The target is the ATP-dependent RNA helicase dbp10 from Mucor.

Target sequence: MAHSNLPQPAIFNHVKHHYDELTTTLQPFLDRHAPNASKLTIDDDNVGRGLICAFANGSSKIEGVMLYLKKPEIQRYLEKQGYKCTPCPASTVIQCVMTNKSSSSLAKL

Starting binder, a nanobody numbered sequentially along its chain: QLQLVESGGGLVQAGGSMRLSCAASRNIDLYTMGWHRQAPGKQRELVAKIFLWAIKYADSVKGRFTISRDNTKNTVYLQMNSLKVEDTAVYYCAAKVIETGSYYWGQGTQVTVSS

Co-folded model of the target and the binder:
Amino acid sequence: MAHSNLPQPAIFNHVKHHYDELTTTLQPFLDRHAPNASKLTIDDDNVGRGLICAFANGSSKIEGVMLYLKKPEIQRYLEKQGYKCTPCPASTVIQCVMTNKSSSSLAKL
Amino acid sequence: QLQLVESGGGLVQAGGSMRLSCAASRNIDLYTMGWHRQAPGKQRELVAKIFLWAIKYADSVKGRFTISRDNTKNTVYLQMNSLKVEDTAVYYCAAKVIETGSYYWGQGTQVTVSS
């Protein structure tokens, strides 16, 4: 379920907007595309919107979505999920790779 | 190397319309494509960009300019309507590599809007 069920006071609305973007857009994008991606990239437009792209292994197609989240917020979210993120030299792009991407998660394989 | 070739610039009267084209030497799906402009004495500024289905315009051109692309021709367009004298600039096609953020630029095409 991508939606919050909490009441919406004025202060909480600011927090709810962040939570909604994570649950309705970013996490579903990751669930759909990250398992088969060799890497993700993060970029932004310097006006408060972020771009995340997934580079599918064995494919020339790139999947991407624009978010109302800033680049540091997206990076922090990915790092908490086990990605290692490295800035590209002389660029606004950050590249992120899963540090334990082997699906040895274990036991199931 | 990606090469970008602009065309369509020239002289136009205020209130008129003009369409710029940017032909790319490779498949544009791996790039954020865009148009930038530089007026005399000013810094280069973003006009419009397009990535997959997402489009962004500078506030000064919203409602007047339209970016589009034709992936079968690897070409990006900028339709400019209701032109103003302040739209006078050299317009550059840009391609930003999605994977790395590196830029490729075209040679620029002059657009001059006369009153």
């Amino acid at each position: 379920m991508a939606h919050s069920n909490l009441p919406q006071p004025a202060i909480f609305n600011h927090v709810k907007h962040h939570y909604d973007e994570l649950t309705t857009t970013l996490q579903p994008f990751l669930d759909r595309h990250a398992p088969n991606a060799s890497k993700l990239t993060i970029d932004d437009d310097n006006v408060g919107r972020g771009l995340i792209c997934a580079f599918a292994n064995g494919s020339s197609k790139i999947e991407g979505v624009m978010l109302y989240l800033k680049k540091p917020e997206i990076q922090r979210y990915l790092e908490k999920q086990g990605y290692k993120c490295t800035p590209c030299p002389a660029s606004t792009v950050i590249q992120c790779v899963m540090t334990n991407k082997s699906s040895s998660s274990l036991a199931k394989l | 190397q990606l090469q970008l070739v602009e065309s369509g610039g020239g002289l136009v009267q205020a209130g008129g319309s003009m369409r710029l084209s940017c032909a790319a030497s490779r498949n544009i799906d791996l790039y954020t494509m865009g148009w930038h402009r530089q007026a005399p004495g000013k810094q280069r500024e973003l006009v419009a960009k397009i990535f997959l289905w997402a489009i962004k315009y500078a506030d000064s051109v919203k409602g007047r300019f339209t970016i589009s692309r034709d992936n079968t021709k690897n070409t990006v367009y900028l339709q400019m309507n209701s032109l103003k004298v302040e739209d006078t600039a050299v317009y550059y096609c840009a391609a930003k590599v999605i994977e790395t953020g590196s830029y490729y630029w075209g040679q620029g095409t002059q657009v001059t809007v006369s009153s």

All structures and outcomes here are computed estimates, not measurements.

## Step 1: Position 54

Is binding gained or reduced by mutating the binder's alanine 54 to phenylalanine?

Result: Gained, by prediction. In the CDR2 loop, alanine only grazes target Met66, whereas phenylalanine packs against both Val65 and Met66. The ring probably covers nonpolar surface that a methyl group cannot reach. This variant becomes the baseline, the design the next mutation builds on.

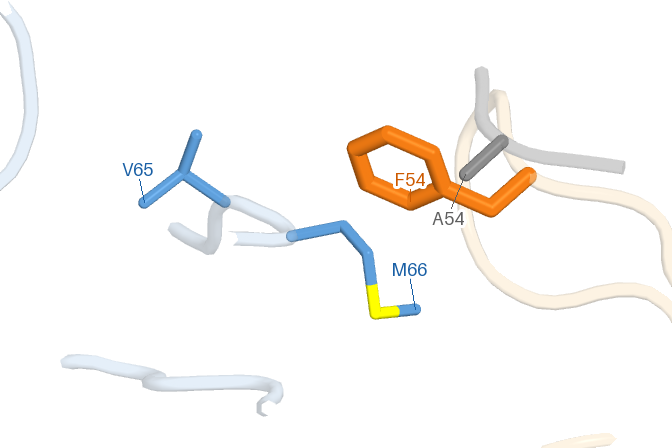
Alanine 54 (gray) to phenylalanine (orange), with target Val65 and Met66 (blue). In every panel, a dashed line is a polar contact in that particular model; the text follows the consensus of the predictions, so the two can differ.

## Step 2: Position 30

Is leucine 30 to tryptophan likely to make the binder stickier toward the target?

Result: No, likely far less sticky. This CDR1 leucine rests against target Ile62, and with tryptophan no reliable complex is predicted. The double ring may be too bulky here.

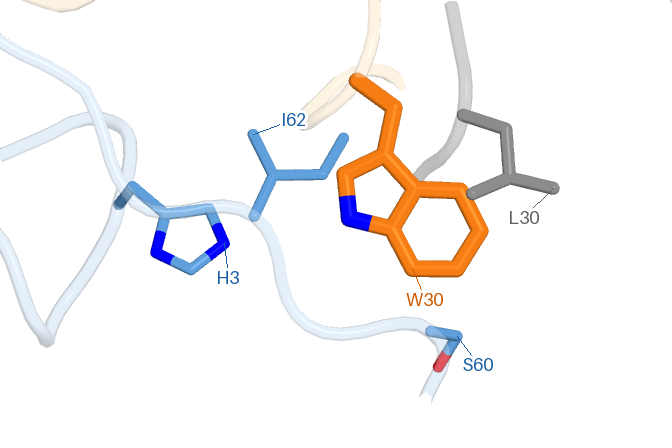
Leucine 30 to tryptophan, with target His3, Ser60 and Ile62.

## Step 3: Position 98

What happens to binding when isoleucine 98 changes to methionine?

Result: It likely drops sharply. In CDR3, isoleucine sits against target Cys53 and Ile62, but the variant cannot be placed with confidence. Both side chains are hydrophobic, which suggests that shape matters too.

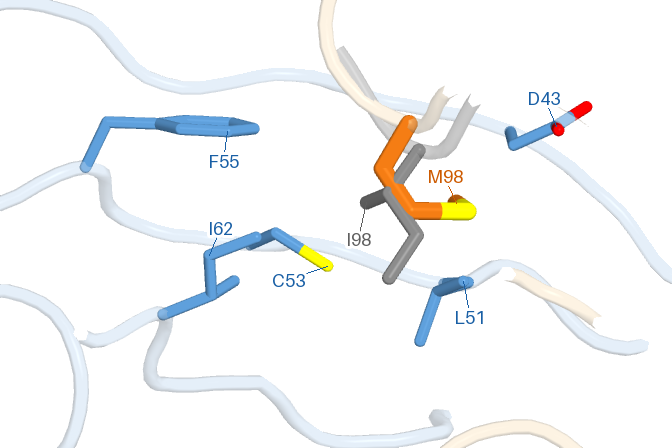
Isoleucine 98 to methionine, overlaid on the baseline pose, with target Leu51, Cys53, Phe55 and Ile62.

## Step 4: Position 30

What's the likely effect of leucine 30 to serine?

Result: Likely a gain in binding, and Ser30 joins the baseline. Serine only brushes target Ile62, where leucine made fuller contact, so the contacts do not explain the gain. A small polar residue may simply be easier to accommodate.

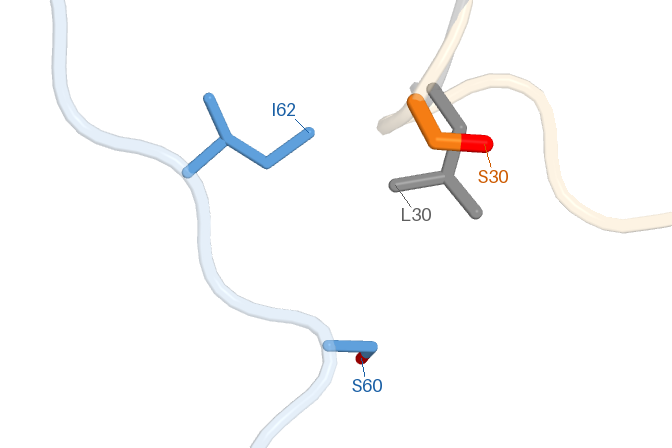
Leucine 30 to serine, with target Ser60 and Ile62.

## Step 5: Positions 52 and 100

Where does a variant with leucine 52 to phenylalanine and threonine 100 to leucine land relative to the baseline?

Result: Far below it, by prediction. In the baseline, Leu52 lies against target Gly64, and Thr100 makes a backbone hydrogen bond with target Ser91. The variant has no dependable binding mode, and either mutation could be responsible.

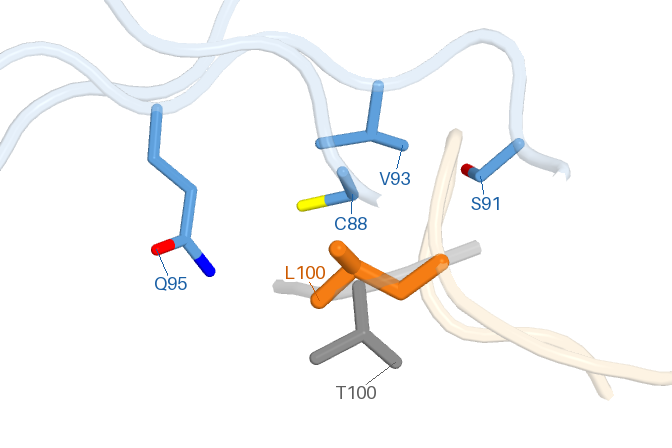
Threonine 100 to leucine, overlaid on the baseline pose, with target Cys88, Ser91, Val93 and Gln95.

## Step 6: Position 99

What is the expected binding outcome of glutamate 99 to serine?

Result: Likely much impaired. Glutamate packs against target Lys39 and Phe55, with a salt bridge to Lys39 and a backbone hydrogen bond to Gln95. Short, neutral serine cannot form that salt bridge, which may be why no convincing complex emerges.

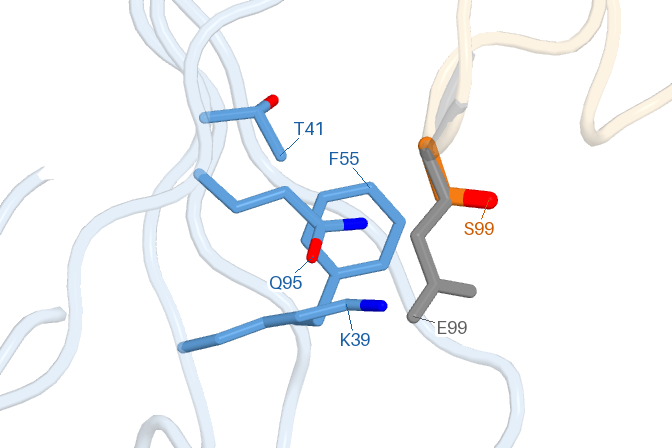
Glutamate 99 to serine, with target Lys39, Thr41, Phe55 and Gln95.

## Step 7: Positions 98 and 100

Is binding gained or reduced with isoleucine 98 to proline plus threonine 100 to serine?

Result: Greatly reduced, by prediction. Ile98 meets target Cys53 and Ile62, and Thr100 hydrogen-bonds to target Ser91; with both replaced, the binder's placement is uncertain. Proline could distort CDR3, but its effect cannot be separated from serine's.

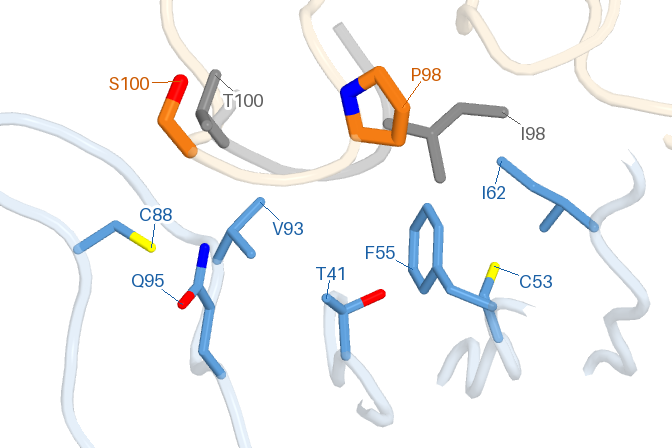
Isoleucine 98 to proline and threonine 100 to serine, with target Cys53, Phe55, Ile62, Val93 and Gln95.

## Step 8: Position 51

Is phenylalanine 51 to aspartate likely to make the binder stickier?

Result: No, likely much less sticky. The CDR2 ring leans on target Leu51 and Cys53, and the aspartate variant finds no clear fit. Burying a charge against this nonpolar patch is probably costly.

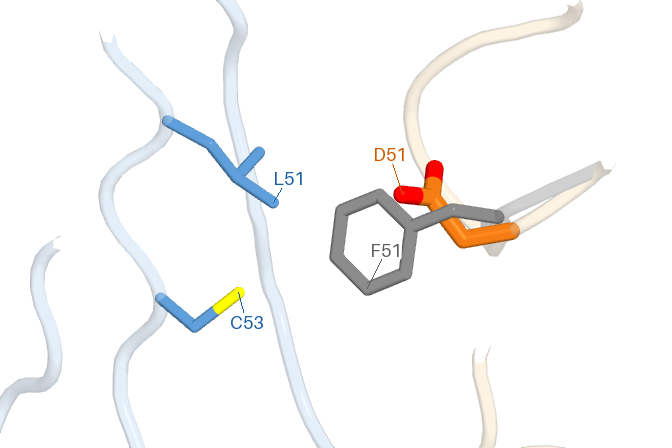
Phenylalanine 51 to aspartate, overlaid on the baseline pose, with target Leu51 and Cys53.

## Step 9: Position 56

What happens to binding when lysine 56 changes to threonine?

Result: It likely goes up, and Thr56 is carried forward. This CDR2 position trades a hydrogen bond to the backbone of target Asp45 for packing against Val47, while binder Lys49 gains contact with Asp45. Compact threonine, with its methyl group, may fit this target loop more snugly.

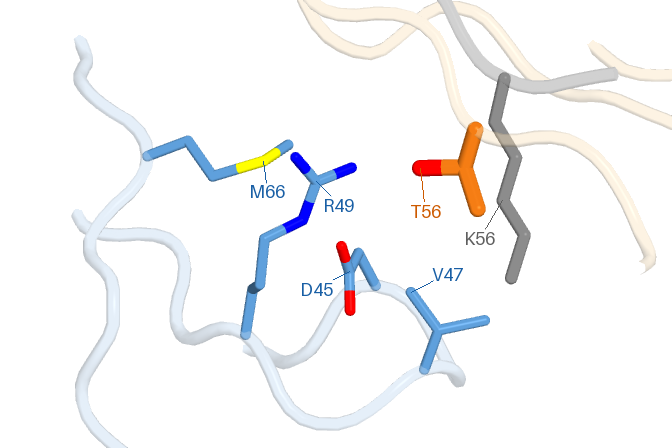
Lysine 56 to threonine, with target Asp45, Val47, Arg49 and Met66.

## Step 10: Positions 30 and 54

What's the likely effect of serine 30 to isoleucine with phenylalanine 54 to aspartate?

Result: Likely a large loss in binding. Ser30 skims target Ile62 and Phe54 covers target Val65 and Met66, but the variant yields no trustworthy complex. Added bulk at 30 and a charge replacing the ring at 54 are both plausible causes.

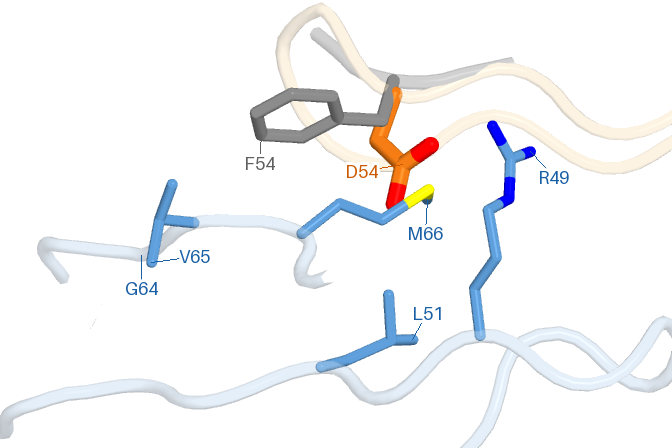
Phenylalanine 54 to aspartate, overlaid on the baseline pose, with target Leu51, Gly64, Val65 and Met66.

## Step 11: Position 101

Where does the glycine 101 to asparagine variant land relative to the baseline?

Result: It is predicted to fall far below. This CDR3 glycine lightly touches target Ser91 and Val93, and asparagine leaves the binding mode unresolved. The loop may need glycine's flexibility or small size.

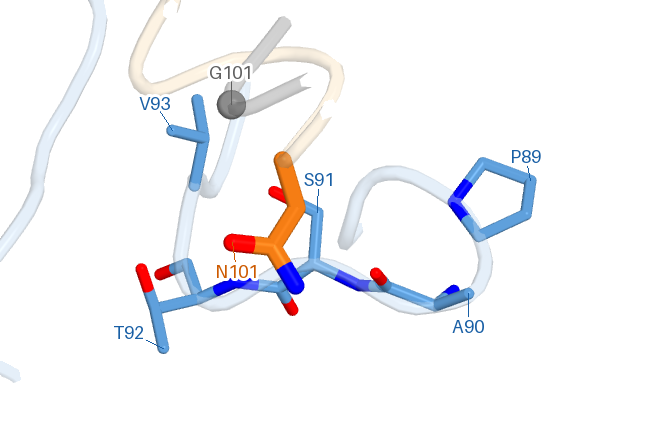
Glycine 101 to asparagine, overlaid on the baseline pose, with target Pro89 through Val93.

## Step 12: Position 99

What is the expected binding outcome of glutamate 99 to tyrosine?

Result: Likely severely impaired, with no reliable placement on the target. Tyrosine could in principle pack against target Phe55, but like serine it lacks the charge that glutamate offers target Lys39.

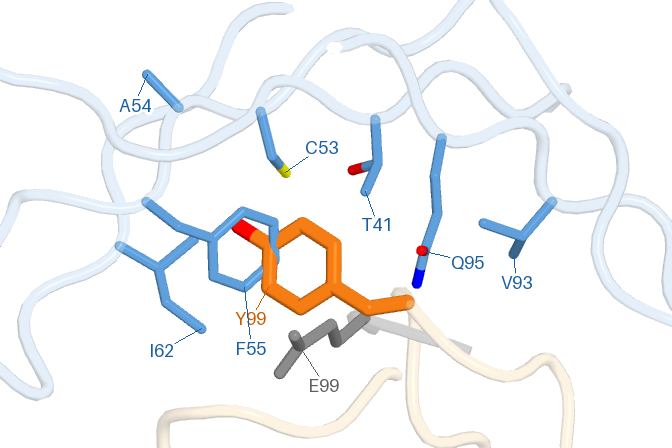
Glutamate 99 to tyrosine, overlaid on the baseline pose, with target Thr41, Cys53, Phe55 and Gln95.

## Step 13: Position 98

Is binding gained or reduced with isoleucine 98 to methionine, now that the baseline carries Ser30 and Thr56?

Result: A large reduction is again predicted. Methionine keeps the contact with target Ile62 but loses Cys53, and binder Trp53 no longer packs against target Gly64. Branched isoleucine may seat the binder better than a flexible chain does.

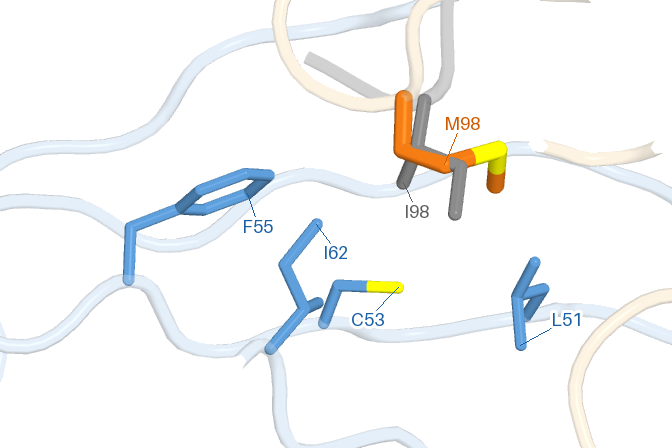
Isoleucine 98 to methionine, with target Leu51, Cys53, Phe55 and Ile62.

## Step 14: Positions 51 and 53

Are phenylalanine 51 to alanine and tryptophan 53 to glutamine together likely to make the binder stickier?

Result: Yes, likely far stickier, and both enter the baseline. Position 51 goes from packing against target Leu51 and Cys53 to grazing Leu51, and position 53 keeps only faint contact with target Gly64. Meanwhile, binder Leu52 gains target Ile62, and binder Phe54 gains target Leu51 and Gly64. Removing two bulky side chains may let their neighbors settle closer, though neither mutation can be credited alone.

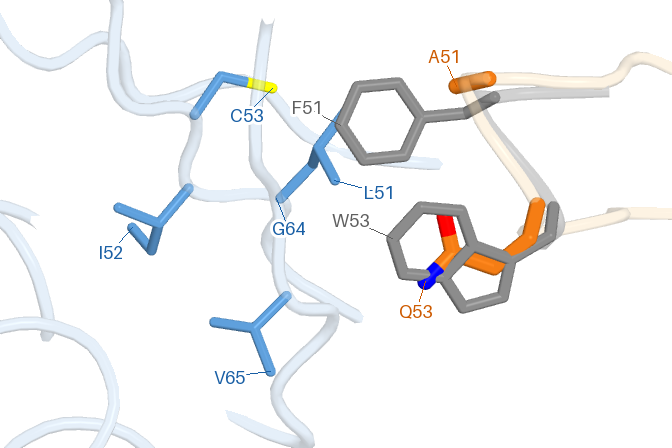
Phenylalanine 51 to alanine and tryptophan 53 to glutamine, with target Leu51, Cys53, Gly64 and Val65.

## Step 15: Positions 57 and 101

What happens to binding with tyrosine 57 to tryptophan plus glycine 101 to lysine?

Result: It likely falls steeply, and the modelled complex is unreliable. Both original residues make only glancing contacts, Tyr57 with target Val47 and Gly101 with target Ser91 and Val93. Step 11 makes the loss of glycine a suspect, but tryptophan may contribute.

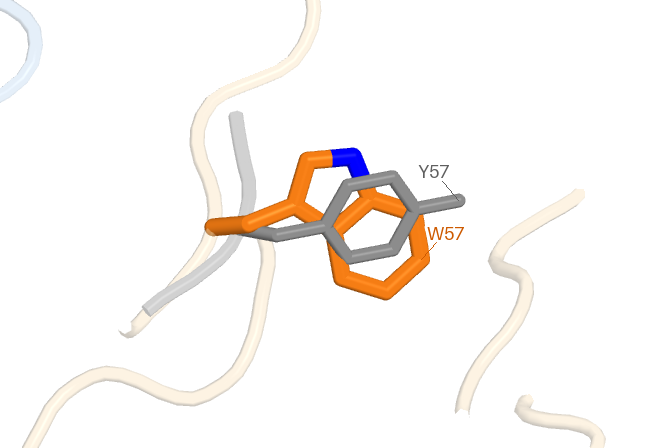
Tyrosine 57 to tryptophan, overlaid on the baseline pose, with no target residue near enough to draw.

## Step 16: Position 54

What's the likely effect of phenylalanine 54 to valine?

Result: Likely a large loss in binding. Phenylalanine spans target Leu51, Gly64, Val65 and Met66, while valine retains only Met66. Though hydrophobic, valine appears too short to cover the patch.

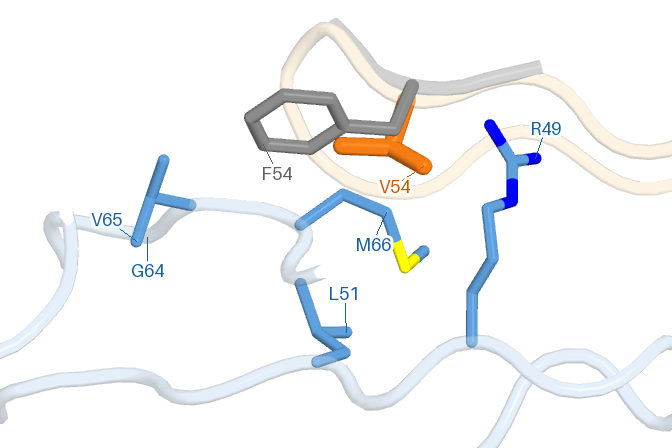
Phenylalanine 54 to valine, with target Leu51, Gly64, Val65 and Met66.

## Step 17: Position 99

Where does the glutamate 99 to aspartate variant land relative to the baseline?

Result: About on par, by prediction, so Glu99 stays. Aspartate preserves the salt bridge to target Lys39, the packing against Phe55 and the backbone hydrogen bond to Gln95, but stops packing against Lys39. Another hydrogen bond to Gln95, and one from binder Lys49 to target Asn46, bring no clear net benefit. Charge seems to matter more than length.

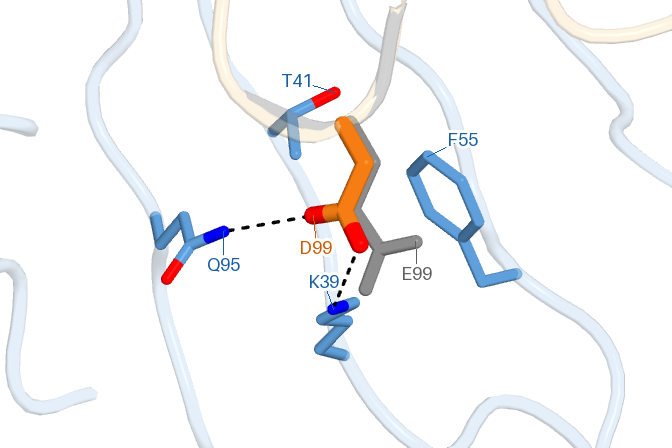
Glutamate 99 to aspartate, with target Lys39, Thr41, Phe55 and Gln95.

## Step 18: Position 98

What is the expected binding outcome of isoleucine 98 to phenylalanine?

Result: Likely impaired, so Ile98 stays. In this baseline, isoleucine packs only against target Cys53. The ring also reaches target Phe55 and Ile62, but binder Leu52 loses its own contact with Ile62, suggesting that the two loops compete for space.

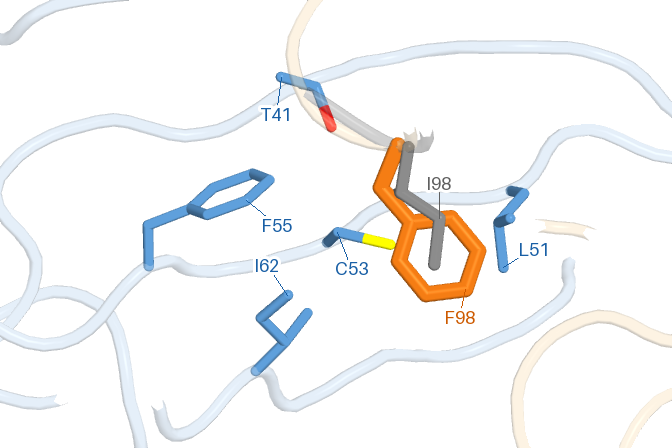
Isoleucine 98 to phenylalanine, with target Leu51, Cys53, Phe55 and Ile62.

## What the target wants

The best design comes from step 14 and is predicted to bind far better than the start. It carries Ser30, Ala51, Gln53, Phe54 and Thr56.

Final sequence: QLQLVESGGGLVQAGGSMRLSCAASRNIDSYTMGWHRQAPGKQRELVAKIALQFITYADSVKGRFTISRDNTKNTVYLQMNSLKVEDTAVYYCAAKVIETGSYYWGQGTQVTVSS

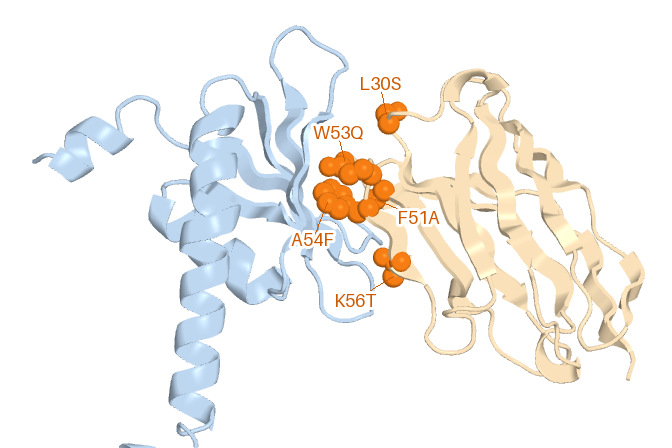
The final complex, with the target pale blue, the binder pale orange and side chains that differ from the start as orange spheres.

The predictions favor an interface carried by CDR2 and CDR3. In CDR2, they favor an aromatic ring at 54 across the target's strand residues Leu51 and Gly64 to Met66, with binder Leu52 against target Ile62 and Gly64, and a smaller, uncharged pair at binder positions 51 and 53. Threonine suits position 56, where it packs against target Asp45 and Val47 and hydrogen-bonds to Arg49. Binder Lys49 and Ile55 add hydrogen bonds to target Asp44 and Arg49, respectively.

In CDR3, they favor isoleucine at 98 against target Cys53, an acidic residue at 99 facing target Lys39, and glycine at 101. Binder Lys96 pairs with target Asp43 and hydrogen-bonds to Thr92, and binder Thr100 has a backbone hydrogen bond to target Ser91, though neither is tested alone.

In CDR1, serine at 30 is preferred over leucine and especially tryptophan. The predictions also argue against aspartate at 51, a short side chain at 54, methionine or phenylalanine at 98, and losing the negative charge at 99.